The binder covers a surface of a PadR family transcriptional regulator from a Tissierellia bacterium, made up of one helix face, the neighbouring strands and a loop. All structures and binding effects described here are computed, and none come from measurement.

Target sequence: MARDNLSSGALTETTLLVLLCLYNELHGYGIKLKIEEKTKGRVELGMGTLYGALANLEEKNWIKKASVDGRRVNYIITEEGKIQIDNEQVRLTNLLELVKEMKEVHNV

Starting binder, 66 residues: GPDEEAKELLRKATAIAKSGDDSAEAAIEMTDLFKQMIRLFAKHPTPKIKKLQDKAEEAFLNWDMQ

Modelled complex:
Amino acid sequence: MARDNLSSGALTETTLLVLLCLYNELHGYGIKLKIEEKTKGRVELGMGTLYGALANLEEKNWIKKASVDGRRVNYIITEEGKIQIDNEQVRLTNLLELVKEMKEVHNV
Amino acid sequence: GPDEEAKELLRKATAIAKSGDDSAEAAIEMTDLFKQMIRLFAKHPTPKIKKLQDKAEEAFLNWDMQ
Repeated sequence: MARDNLSSGALTETTLLVLLCLYNELHGYGIKLKIEEKTKGRVELGMGTLYGALANLEEKNWIKKASVDGRRVNYIITEEGKIQIDNEQVRLTNLLELVKEMKEVHNV
Repeated sequence: GPDEEAKELLRKATAIAKSGDDSAEAAIEMTDLFKQMIRLFAKHPTPKIKKLQDKAEEAFLNWDMQ
């Protein structure tokens, strides 16, 4: 039988990175900085892009507002958001195994 | 229409920024206004709405003063 099929479509890199930052609560600018740190500067989100992603993820109930600290609104991942990370992890794992298999078949 | 909606979002954001209101409710509303402006521009990507979004972004970032 074929390997287990992915149950959802691919996440964008931005969506995955933002979700990964929110296992603990964090506000928007903190998310931007954490992504820059973890990607060693490769990904620098503009604030419009970041807050557009936050609006979309909140609408999908993949994140929620967790607390407010002064003027900072903190977000946290929901259980549904964690499922989406898990699905993406499976998808990426299966793709990596396919790449390895196809390269091996073709001696590359 | 979308121009009038964008102007109203900016007016509200500006009013919060000028008010000195540091409540949790103001922080939530300000952040939500910025997100609403971004979504409005995504739906109606005109130069006029882009300019209003840029002004709303400036108001939000100055308000936040991270």

The binder's second and third helices flank target Tyr51, with target Met47 to one side and the loop bearing target Arg71 to the other. Each step mutates the reference, meaning the best design so far. Mutated residues always belong to the binder.

## Step 1: positions 24 and 27

Ala24 goes to Phe and Ala27 to Asn. These second-helix alanines rest against target Val68 and Arg71, respectively. The predicted outcome is a large loss of binding. No reliable pose emerges, possibly because this end of the helix lacks room for the added bulk.

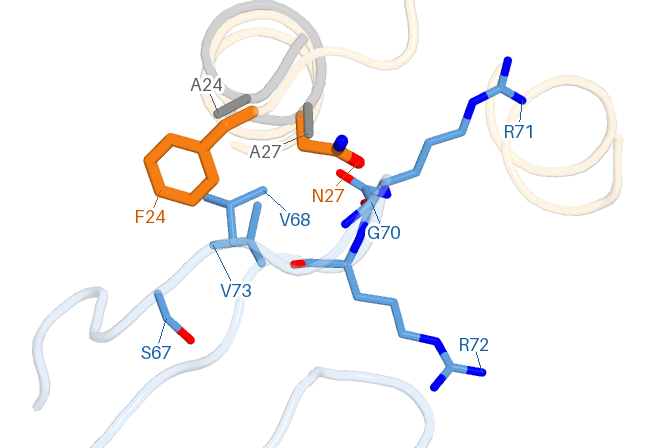
Ala24 to Phe and Ala27 to Asn, overlaid on the reference pose near target Val68 and Arg71, with old side chains gray, new ones orange and target residues blue. The close-ups each come from a single predicted structure, whose polar contacts are dashed; only those that persist from model to model count as bonds in the text.

## Step 2: positions 22 and 31

Loop residue Asp22, salt-bridged to target Arg71, goes to Leu, and Thr31, lying against target Tyr51, goes to Glu. This variant is predicted to be a much weaker binder. Glu31 hydrogen-bonds to target Tyr51 and Tyr75, but Leu22 only grazes the target loop, and binder Asp32 loses its salt bridge to target Lys65. The new hydrogen bonds apparently cannot compensate.

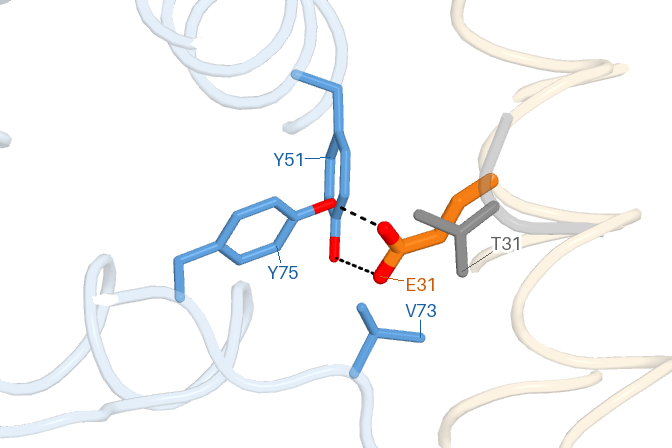
Thr31 to Glu beside target Tyr51, Val73 and Tyr75.

## Step 3: positions 24 and 66

Ala24, on target Val68, goes to Asp, and the terminal Gln66, which has no lasting contact, goes to Trp. The pair makes for a far worse predicted binder. Asp24 stays on Val68 and Trp66 just brushes target Arg71, so the contacts don't explain the drop.

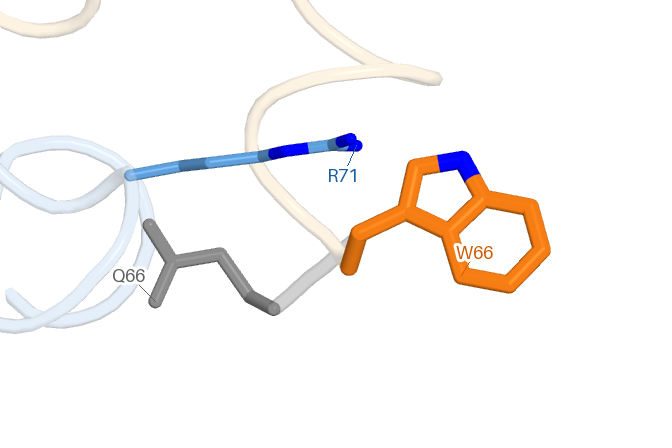
Gln66 to Trp near target Arg71, with the old binder overlaid on the new pose.

## Step 4: positions 22 and 61

Asp22, paired with target Arg71, goes to Tyr, and Leu61, against target Met47, goes to Ser. Placed in the reference, these shift predicted binding sharply for the worse. The model finds no convincing pose. Either the ring in the loop or the missing hydrophobic partner for Met47 could be responsible.

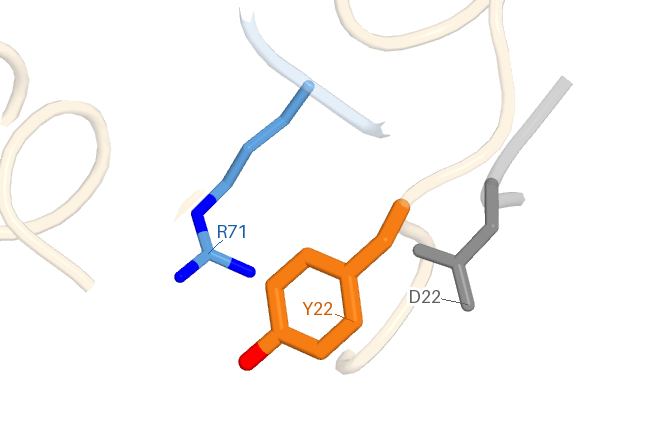
Asp22 to Tyr beside target Arg71.

## Step 5: positions 22 and 63

Asp22 goes to Ser and Trp63 to Tyr. Both engage target Arg71, the first by a salt bridge, the second by packing and a backbone hydrogen bond. Versus the reference, the variant is predicted to bind better, and both mutations carry forward. Tyr63 keeps both interactions, and although the salt bridge is gone, binder Gly20 gains a backbone hydrogen bond to Arg71. Smaller neighbours may let the arginine settle closer.

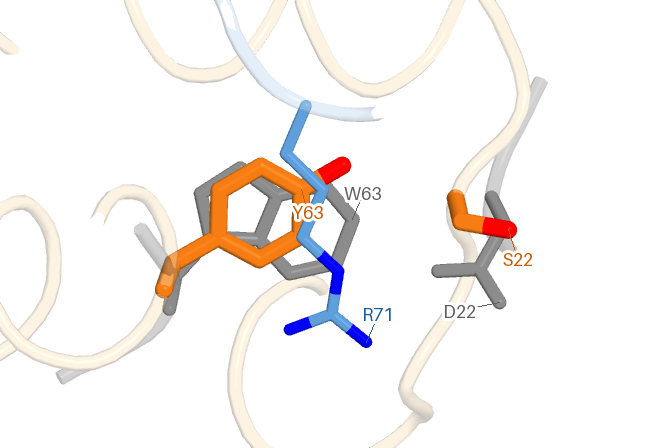
Trp63 to Tyr and Asp22 to Ser around target Arg71.

## Step 6: positions 21 and 60

Asp21, at the fringe of target Arg71, goes to Tyr, and Phe60, against target Tyr51, goes to Gly. The predicted result is a steep decline, with no trustworthy pose. I suspect Gly60, which removes an aromatic contact and tends to destabilize helices, though Tyr21 may contribute.

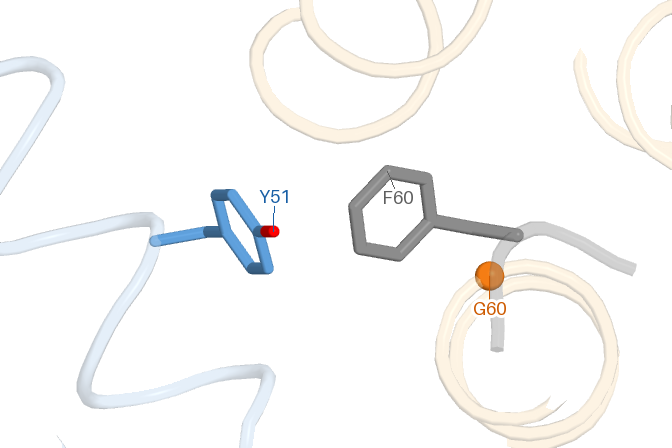
Phe60 to Gly beside target Tyr51.

## Step 7: positions 21 and 39

Asp21, skimming target Arg71, goes to Gln, and Arg39 goes to Met. That arginine lies on target Ala55, hydrogen-bonds to its backbone and pairs with target Glu59. The outcome is no real change in predicted binding, so the reference stands. Gln21 stays peripheral and Met39 keeps only the packing, suggesting that the arginine's polar contacts are dispensable.

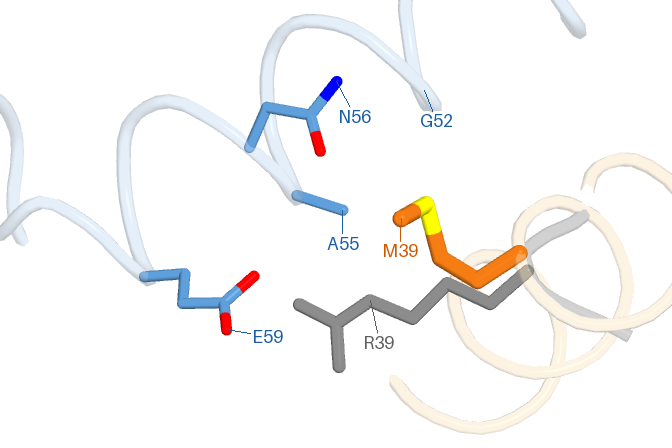
Arg39 to Met near target Ala55 and Glu59.

## Step 8: positions 35 and 64

Lys35 goes to Arg and Asp64 to Leu. The lysine lies across target Tyr51 and Ala55, pairs with Glu58 and hydrogen-bonds to Tyr75, while Asp64 only skirts target His27, Tyr29, Arg71 and Arg72. This variant is a much weaker binder in the model, without a dependable pose. Arginine's broader head may not fit the lysine's site, but Leu64 could also be at fault.

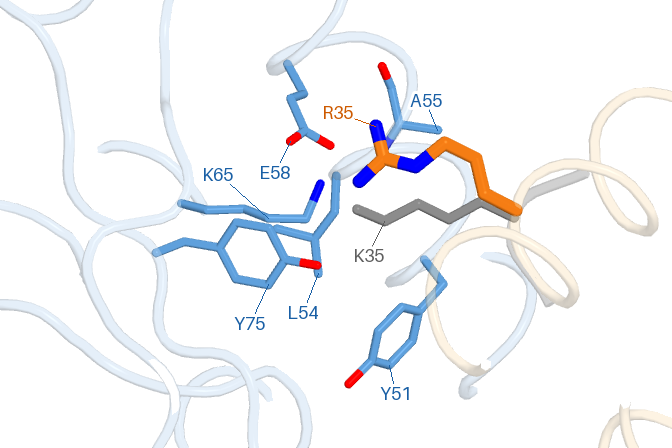
Lys35 to Arg, overlaid on the reference pose among target Tyr51, Glu58, Lys65 and Tyr75.

## Step 9: positions 60 and 64

Phe60, on target Tyr51, goes to Trp, and the peripheral Asp64 goes to Ser. Together they make for a far worse predicted binder. Trp60 adds target Met47 and Ser64 makes a backbone hydrogen bond with target Arg72. However, binder Lys35 and Tyr63 lose their hydrogen bonds to target Tyr75 and Arg71, perhaps because the larger ring nudges the helices.

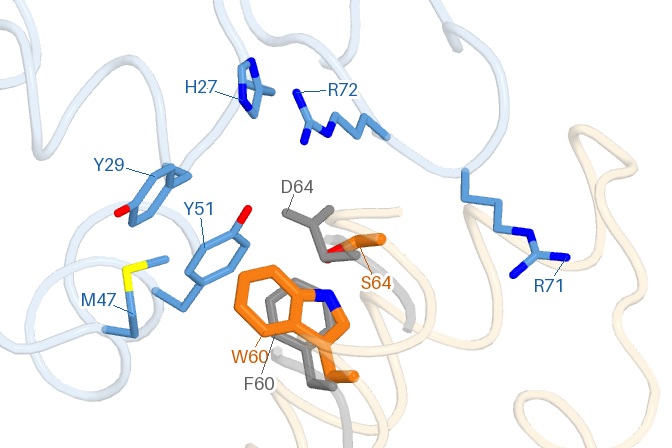
Asp64 to Ser and Phe60 to Trp near target Met47, Tyr51 and Arg72.

## Step 10: positions 23 and 34

Ser23, grazing target Gly70, goes to Tyr, and Phe34, against target Met47 and Tyr51, also goes to Tyr. Predicted binding shifts very unfavorably, and the pose becomes uncertain. A hydroxyl may be unwelcome in the hydrophobic contact at 34, or a ring may crowd the loop at 23.

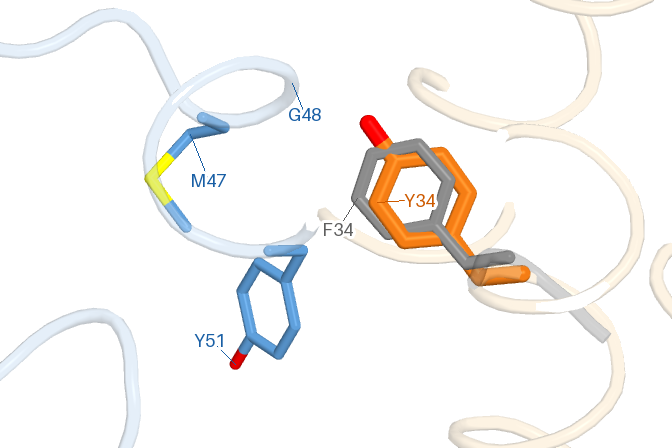
Phe34 to Tyr beside target Met47, Gly48 and Tyr51.

## Step 11: positions 38 and 39

Ile38, covering target Gly48, Tyr51 and Gly52, goes to Val, and Arg39, on target Ala55 and Glu59, goes to Lys. The variant is expected to bind better and becomes the reference. Val38 touches only Gly48, while Lys39 keeps the packing and salt bridge but not the backbone hydrogen bond. Lost contacts don't explain a gain, though trimmer side chains may suit this flat, glycine-rich face.

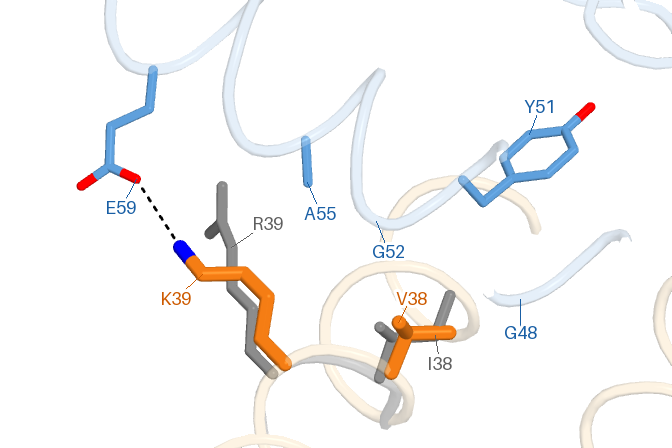
Arg39 to Lys and Ile38 to Val facing target Gly48, Ala55 and Glu59.

## Step 12: positions 57 and 61

Glu57 goes to Ser and Leu61 to Val, both third-helix residues that lean on target Met47. The outcome for predicted binding is a decline. Val61 still reaches the methionine but Ser57 hardly does, so shortening both probably leaves it poorly covered.

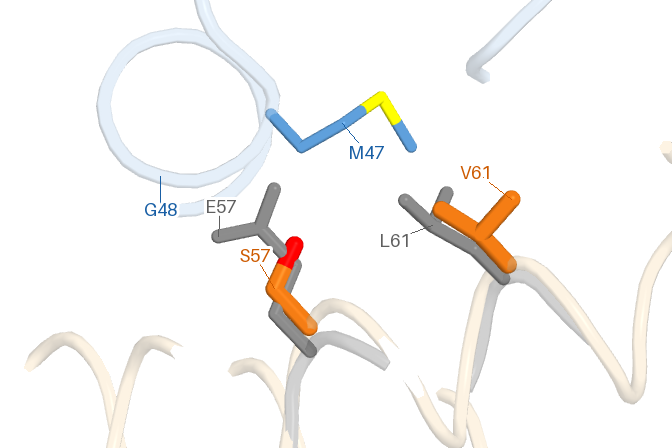
Glu57 to Ser and Leu61 to Val around target Met47.

## Step 13: positions 31 and 39

Thr31, on target Tyr51, goes to Glu, and Lys39, on target Ala55 and Glu59, returns to Arg. The outcome is essentially unchanged predicted binding, and neither is kept. Glu31 again hydrogen-bonds to target Tyr51 and Tyr75, while Arg39 makes only glancing contact. The effects may cancel, or both may be small.

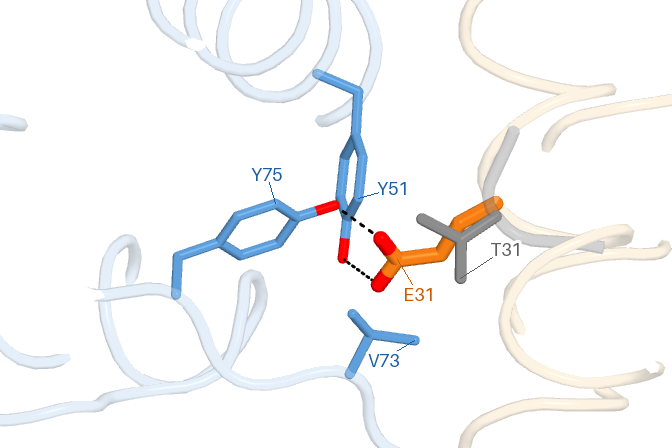
Thr31 to Glu facing target Tyr51, Val73 and Tyr75.

## Step 14: positions 35 and 57

Lys35, linking target Tyr51, Ala55, Glu58 and Tyr75, goes to Pro, and Glu57, on target Met47, goes to Asp. This is predicted to be a far weaker binder, with no credible pose. Proline is the likelier cause, since it disrupts helices and cannot make the lysine's polar contacts.

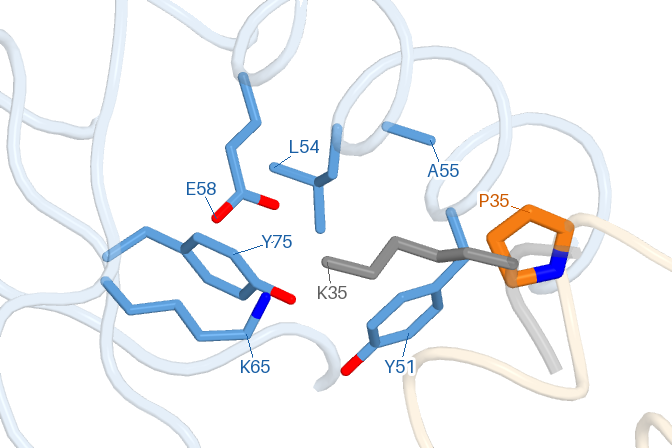
Lys35 to Pro near target Tyr51, Glu58 and Tyr75.

## Step 15: positions 39 and 64

Lys39, lying on target Ala55 and paired with Glu59, goes to Val. Asp64, at the edge of target His27, Arg71 and Arg72, goes to Thr. These make for a better predicted binder and enter the reference. Neither new residue makes much contact, but binder Thr31 now reaches target Val73. The binder may be seating slightly differently, and the Glu59 salt bridge again looks unnecessary.

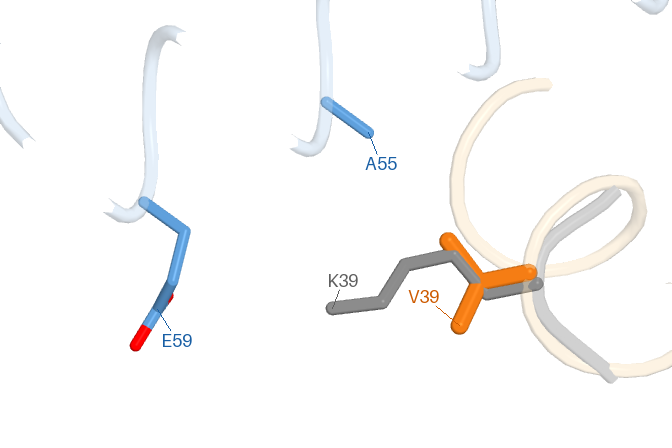
Lys39 to Val near target Ala55 and Glu59.

## Step 16: positions 24 and 31

Ala24, on target Val68, goes to Asp, and Thr31, on target Tyr51 and Val73, goes to Glu. The pair leaves predicted binding about where it was and is not adopted. Asp24 keeps its contact and Glu31 hydrogen-bonds to target Tyr51 and Tyr75, perhaps just repaying the cost of burying charge. Their tolerance here casts suspicion on Leu22 and Trp66 in steps 2 and 3, although the reference has changed since.

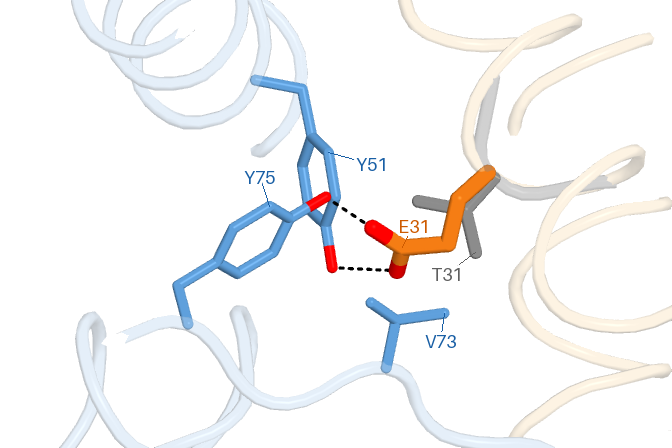
Thr31 to Glu against target Tyr51, Val73 and Tyr75.

## Step 17: positions 57 and 61

Glu57 goes to Ser and Leu61 to Ile, both beside target Met47. The variant is predicted to bind about equally well, so the reference stays. Ser57 again nearly loses contact, but Ile61 holds the methionine and binder Phe60 joins it. Comparison with step 12, on an earlier reference, suggests that 61 needs more bulk than valine offers, at least alongside Ser57.

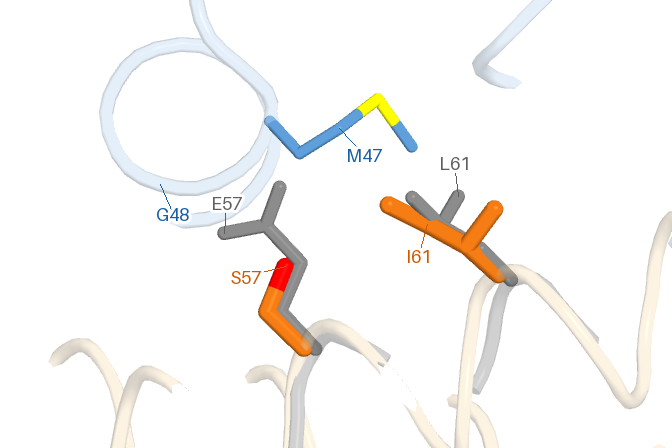
Glu57 to Ser and Leu61 to Ile around target Met47.

## Step 18: positions 34 and 57

Phe34, on target Met47 and Tyr51, goes to His, and Glu57, also on Met47, goes to Gly. The computed outcome is a decline in binding. His34 keeps only Tyr51, Gly57 makes no stable contact, and binder Thr31 slips off Tyr51 as Val38 moves onto it. Uncovering Met47 from two sides is a plausible cause.

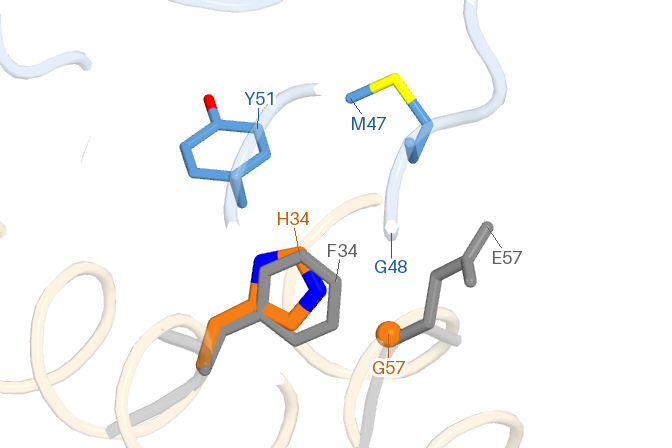
Phe34 to His and Glu57 to Gly near target Met47 and Tyr51.

## Step 19: positions 42 and 60

Ala42, clear of the target, goes to Thr, and Phe60, on target Tyr51, goes to Trp. The predicted outcome is a large loss of binding. Thr42 stays clear and Trp60 adds target Met47, so the contacts give no explanation. With step 9, this points to tryptophan being too large here, although it is never tested alone.

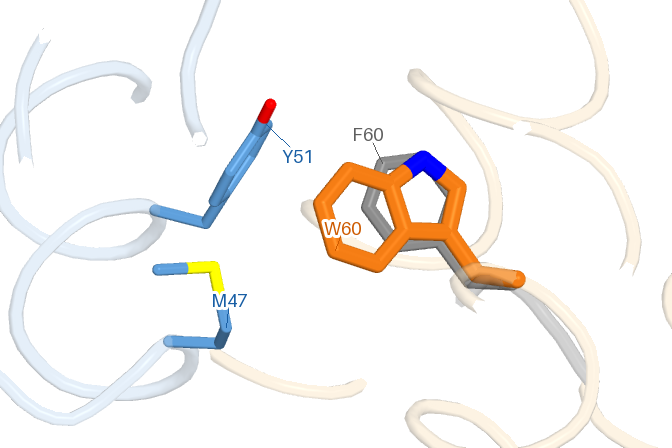
Phe60 to Trp beside target Met47 and Tyr51.

## What the target wants

The best design comes from step 15 and carries Asp22 to Ser, Ile38 to Val, Arg39 to Val, Trp63 to Tyr and Asp64 to Thr. It is predicted to bind far better than the start, with a confidently modelled interface.

Final binder: GPDEEAKELLRKATAIAKSGDSSAEAAIEMTDLFKQMVVLFAKHPTPKIKKLQDKAEEAFLNYTMQ

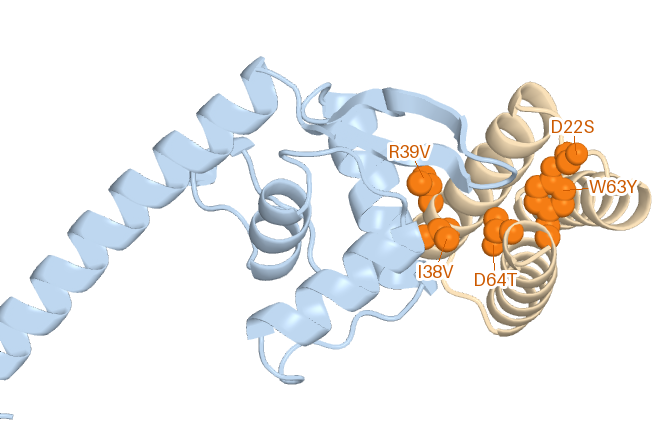
The final complex, with the target pale blue, the binder pale orange and side chains that differ from the start as orange spheres.

Because mutations come in pairs, preferences at single positions are inferences. The predictions favor hydrophobic cover for target Met47 and Tyr51, from binder Phe34, Phe60 and Leu or Ile at 61, helped by Thr31 and Glu57. They favor keeping binder Lys35 for target Glu58 and Tyr75, and every improved design retains binder Asp32 opposite target Lys65. Target Arg71 appears well served by binder Ser22, Tyr63 and the Gly20 backbone. Compact side chains suit binder positions 38, 39 and 64, where salt bridges seem unnecessary.

The predictions argue against large hydrophobic residues at binder positions 21 to 24, Trp or Gly at 60, polar rings at 34, Arg or Pro at 35, and thinning the cover over target Met47. Overall, they favor an intact hydrophobic centre with smaller side chains around its edge.